The target was RNA polymerase II subunit B1 CTD phosphatase RPAP2 homolog, from Cyclorrhapha.

Target sequence: MTTEKGEQLRQQLIAAVVKKRAAIARAHEIVIRLMEPGIPEPEFLSLLWGIDPSNYSDIVDERDINKLCGYPLCSNILENVPKQKYSISASKNKVYDLTERKKFCCGYCFKASEYIKAQVPVSPLWLRDREVRPKFQLLPRDTT

Starting antibody Fv, with heavy (HC) and light (LC) chains each numbered sequentially: VH: QITLKESGPTLVKPTQTLTLTCTFSGFKAKFKGLKISWIRQPPGKALEWLASIDSKDEKYYNPSLKSRLTVTKDTSKNQVVLTMTNMDPVDTATYYCAVTFLNIPRYWGQGTLVTVSS VL: DIQMTQSPSSLSTSVGDRVTITCRASQDISILVAWYQQKPGKAPKLLIYDTSVLQSGVASRFSGSGSGTDFTFTISSLQPEDVATYFCQQSYNNSLTFGQGTKLEIK

Every structure and every gain, loss or tie described here was computed rather than measured.

## Variant 1: HC 26 and 102

HC G26→D with HC L102→M ranked better than the starting design and became the template for further swaps. In CDR-H3, methionine lay against target R21 and I24 as leucine had, though the backbone hydrogen bond to R21 disappeared. HC 26, in CDR-H1, only grazed target M35 and N66 either way. Elsewhere, HC F31 traded target D58 for E62, LC V53 met target A22, and LC Q55 hydrogen-bonded to target E29. The benefit may have been indirect, and neither swap could be credited alone.

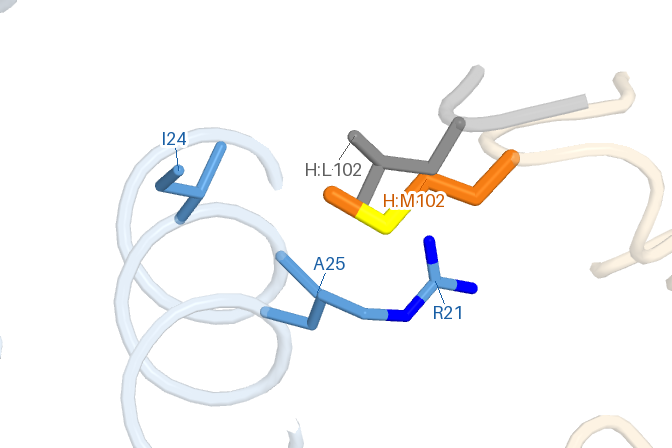
HC L102→M beside target R21, I24 and A25, with the old side chain gray, the new one orange and target residues blue. Each close-up shows one of several predicted models, with close polar atoms joined by dashes; a bond that most other predictions lack is treated as absent in the text.

## Variant 2: HC 27 and 102

The predicted effect of HC F27→S with HC M102→E was strongly negative. In the template, HC F27 had rested on target M35, and HC M102 on target R21 and I24. The variant gave no reliable binding geometry. Glutamate near arginine might look attractive, but replacing two hydrophobic contacts with polar groups probably cost more than any charge pairing could repay.

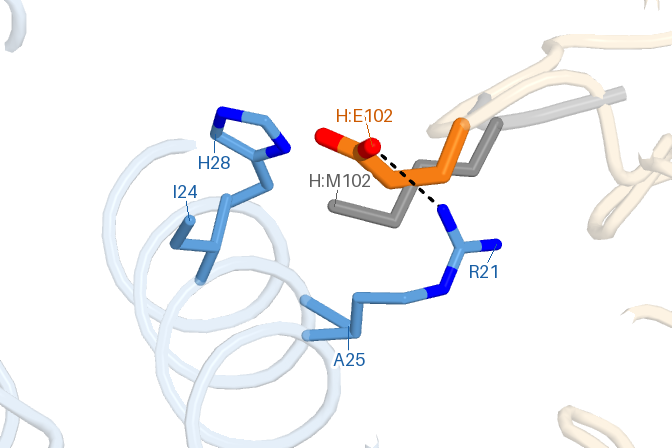
HC M102→E with target R21, I24, A25 and H28.

## Variant 3: HC 27 and 107, LC 49 and 56

Together, HC F27→W, HC Y107→P, LC Y49→H and LC S56→G scored about level with the template, which was kept. The binder shifted, and the tryptophan lay against target N66 instead of M35. The other three new residues made no lasting contact, giving up the packing of LC Y49 on target A25 and the hydrogen bond from LC S56 to target E29. HC Q1, I2 and K28 also lost contacts, while LC I31 reached target V17. The contacts did not explain why these losses cost so little.

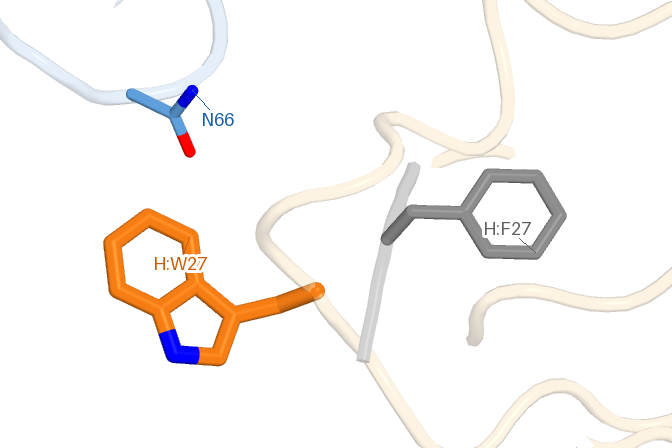
HC F27→W near target N66, with the old binder overlaid on the new pose.

## Variant 4: LC 31 and 49

LC I31→W paired with LC Y49→I scored far below the template. LC I31, in CDR-L1, had fitted against I14 and V18 on a target helix, while the framework residue LC Y49 covered target A25. The variant could not be placed with confidence. Tryptophan may have been too bulky for the first site, or isoleucine too short for the second.

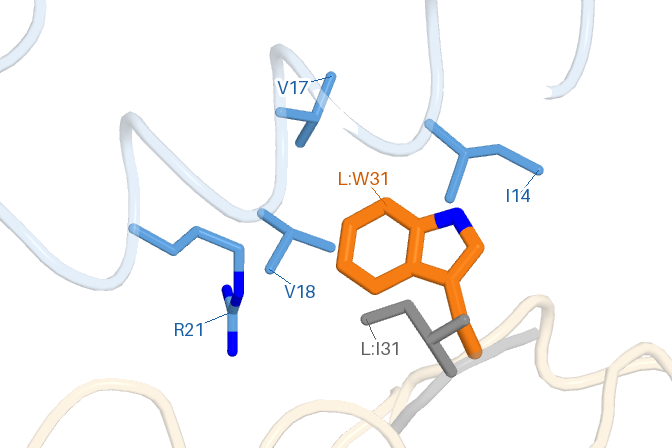
LC I31→W with target I14, V17, V18 and R21.

## Variant 5: HC 101

The single swap HC F101→Y was computed to be highly unfavorable. This CDR-H3 phenylalanine had sat against target I24, A25 and H28, and with tyrosine no dependable complex emerged. Since the only addition was a hydroxyl, the ring probably occupied a snug site with neither room nor a hydrogen-bonding partner for it.

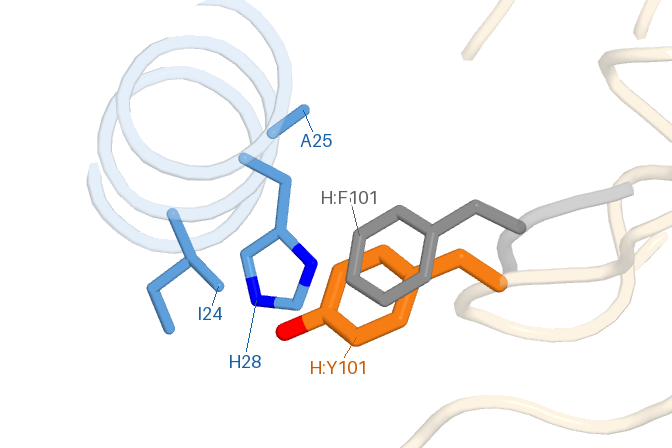
HC F101→Y beside target I24, A25 and H28.

## Variant 6: HC 31 and 102

With HC F31→H and HC M102→V, the design ranked far worse. HC F31 had contacted target H28, V31, I32 and E62, and HC M102 had spanned target R21 and I24. The new pose was too uncertain to read. Histidine's polarity or valine's short, branched shape could each have spoiled the packing.

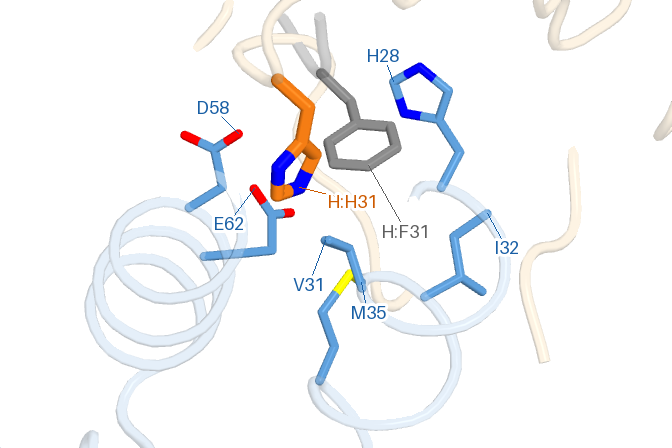
HC F31→H among target H28, V31, I32, M35, D58 and E62.

## Variant 7: HC 31

On its own, HC F31→L scored above the template and was carried forward. Leucine kept the contacts with target V31 and E62 but let go of H28 and I32. An aromatic ring was evidently unnecessary here. A smaller hydrophobic side chain may have settled more comfortably between the target helices, although the contacts alone did not account for the gain.

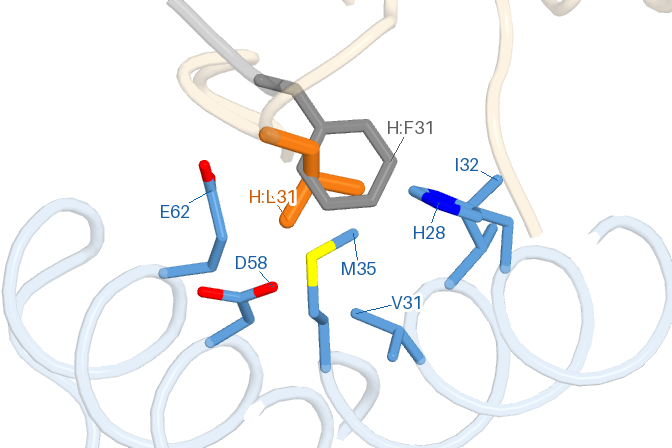
HC F31→L among target H28, V31, I32, M35, D58 and E62.

## Variant 8: HC 34 and 102

Combining HC L34→V with HC M102→L had a negative predicted effect. The CDR-H1 valine met target H28, whereas HC L34 had made no persistent contact. Leucine at HC 102 recovered the backbone hydrogen bond to target R21 and still lay against it, but lost I24. That lost packing may have outweighed the gains in this setting, though leucine had reached target I24 in the starting design.

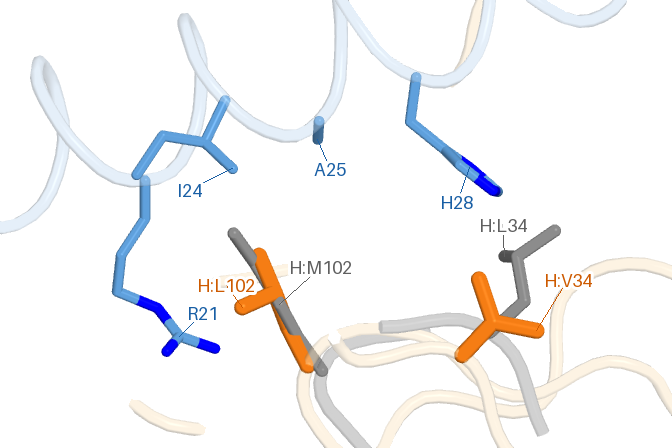
HC M102→L and HC L34→V with target R21, I24, A25 and H28.

## Variant 9: HC 28, 34 and 102, LC 30

HC L34→V and HC M102→L, now joined by HC K28→S and LC S30→L, were computed to be favorable, and all four entered the template. HC K28 had leaned on target I65, whereas serine hydrogen-bonded to target E62 through both backbone and side chain. LC L30 reached target L13 and I14, where serine had made no stable contact. HC L102 bonded to target R21 through its backbone and touched R21, I24 and A25, while HC V34 only brushed target H28.

The binder also moved, bringing a hydrogen bond from HC K32 to target S54 and a salt bridge from LC D28 to target R10. HC F27 eased off target M35, and HC F101 and LC Y49 off target A25. Given variant 8, one or both added swaps turned the result around, perhaps by reseating the binder.

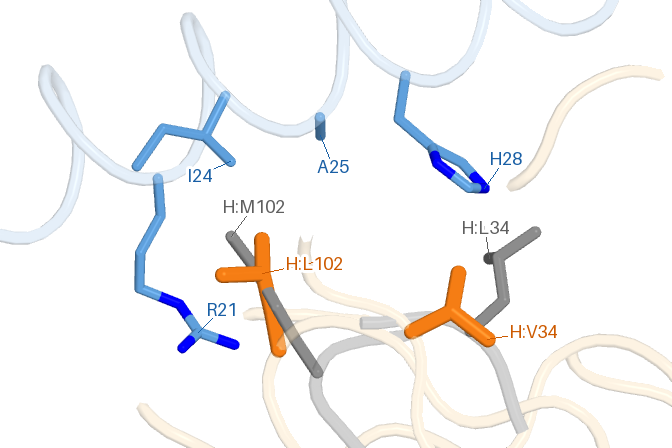
HC M102→L and HC L34→V beside target R21, I24, A25 and H28.

## Variant 10: HC 31 and 101, LC 30 and 49

The set of HC L31→Y, HC F101→Q, LC L30→Y and LC Y49→K ranked far worse, and no trustworthy pose resulted. In the template, HC L31 had contacted target D58 and E62, HC F101 target I24 and H28, and LC L30 target L13 and I14. LC Y49 had only skimmed target A25 and E29. Losing HC F101 was a plausible cause after variant 5, but the bulkier tyrosines or the new charge could also have contributed.

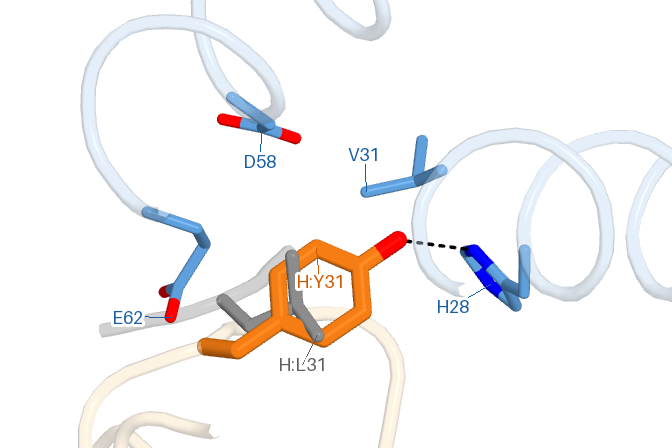
HC L31→Y with target H28, V31, D58 and E62.

## Variant 11: HC 26, LC 49

For HC D26→A with LC Y49→W, the predicted effect was positive, and this became the template. Where tyrosine had hardly reached the target, the larger indole lay against target R21 and A25. HC 26 stayed peripheral, now grazing target I32 and M35, and LC L30 lost its hold on target L13 and I14. The tryptophan seemed the likelier contributor, since a broad aromatic face suits arginine and alanine, but it was not tested alone.

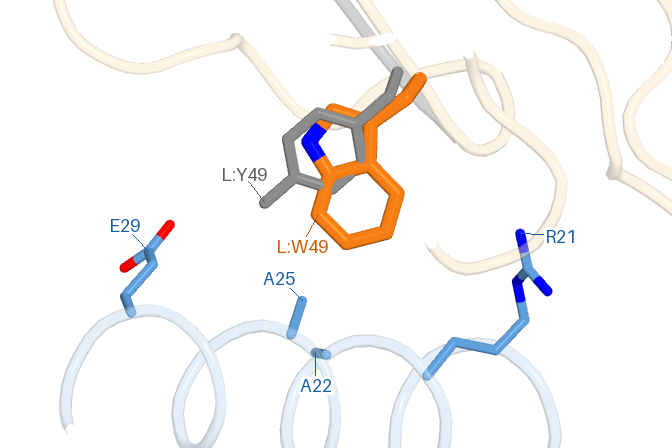
LC Y49→W beside target R21, A22, A25 and E29.

## Variant 12: HC 28, LC 30

HC S28→K together with LC L30→E was computed to be strongly unfavorable. Lysine preserved the backbone hydrogen bond to target E62 and the contact with I65, but serine's side-chain bond to E62 went, and no salt bridge replaced it. LC L30 had lightly touched target R10, L13 and V17, and glutamate only brushed R10. HC I2 and L31 gained packing, while HC L102 lost target I24. That loss and the missing hydrogen bond may explain part of the drop.

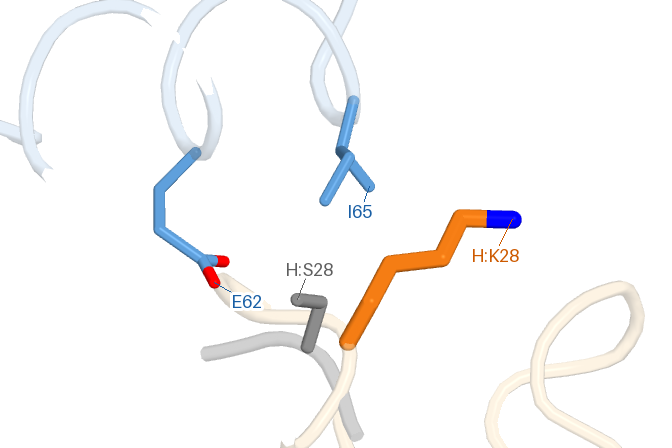
HC S28→K with target E62 and I65.

## Variant 13: HC 27, 28 and 32, LC 28

A variant carrying HC F27→R, HC S28→Y, HC K32→V and LC D28→K scored far below the template. The arginine settled on target I65 and the tyrosine on target M35, but the hydrogen bonds from HC 28 to target E62 vanished. Valine gave up both the hydrogen bond from HC K32 to target S54 and its salt bridge to D58. LC K28 put a positive charge near target R10, where aspartate had formed a salt bridge. The combined loss of polar pairings was the likely cause, and HC L102 again left target I24.

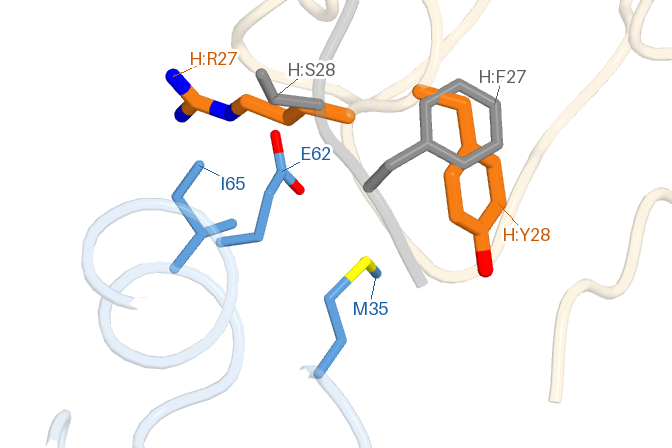
HC F27→R and HC S28→Y near target M35, E62 and I65, with the old binder overlaid on the new pose.

## Variant 14: HC 27, LC 32

HC F27→S plus LC L32→I ranked worse than the template. Serine sat against target M35, which phenylalanine had only grazed, and isoleucine kept leucine's contact with target R21. HC I2 gained target I32, but HC S28 lost its backbone hydrogen bond to target E62 and its contact with I65. The phenylalanine may therefore have helped shape CDR-H1, although the LC swap could share the responsibility.

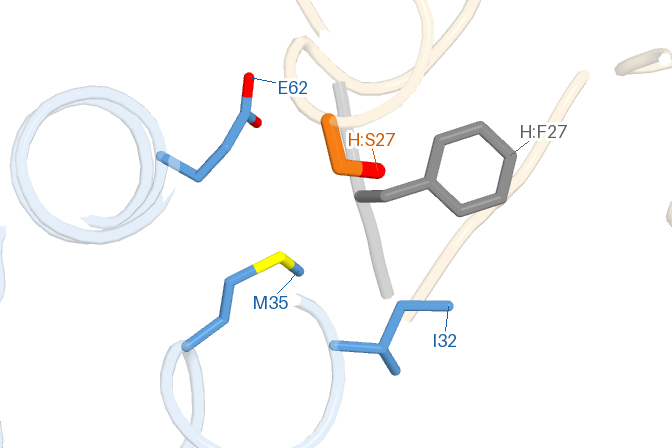
HC F27→S with target I32, M35 and E62.

## What the predictions favored

The best design was variant 11, which ranked far better than the start and had a confidently predicted interface. It carried HC G26→A, K28→S, F31→L and L34→V, along with LC S30→L and Y49→W. HC 102 had returned to leucine.

Final sequence: VH: QITLKESGPTLVKPTQTLTLTCTFSAFSAKLKGVKISWIRQPPGKALEWLASIDSKDEKYYNPSLKSRLTVTKDTSKNQVVLTMTNMDPVDTATYYCAVTFLNIPRYWGQGTLVTVSS VL: DIQMTQSPSSLSTSVGDRVTITCRASQDILILVAWYQQKPGKAPKLLIWDTSVLQSGVASRFSGSGSGTDFTFTISSLQPEDVATYFCQQSYNNSLTFGQGTKLEIK

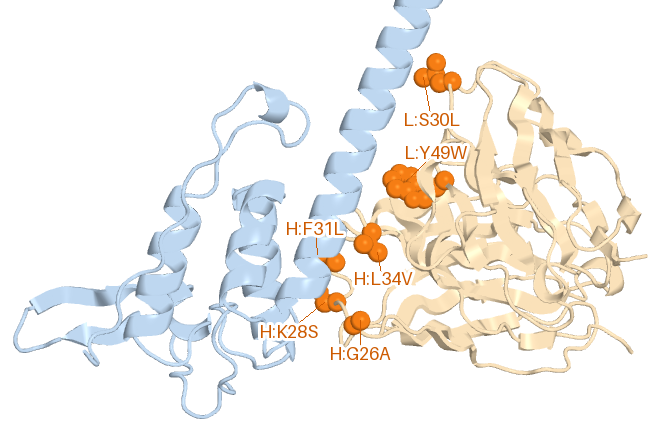
The whole final complex, with the target pale blue, the binder pale orange and side chains that differ from the start as orange spheres.

The predictions favored hydrophobic cover along the helical target surface from I14 to H28. That meant phenylalanine at HC 101 against target I24, A25 and H28, and leucine or methionine at HC 102 reaching both target R21 and I24. In the best design, HC V34 also met target H28, LC I31 covered target I14 and V18, and LC L32 and W49 flanked target R21, which formed a salt bridge with LC D50.

Around this core, they favored matched polar partners: serine at HC 28 for target E62, lysine at HC 32 for target S54 and D58, and aspartate at LC 28 for target R10. At HC 31, leucine was preferred to phenylalanine.

The clearest thing to avoid was an added hydroxyl on HC F101. Combined swaps also argued, less directly, against glutamate or valine at HC 102, polar rings at HC 31, serine at HC 27, tryptophan at LC 31 and a positive charge facing target R10.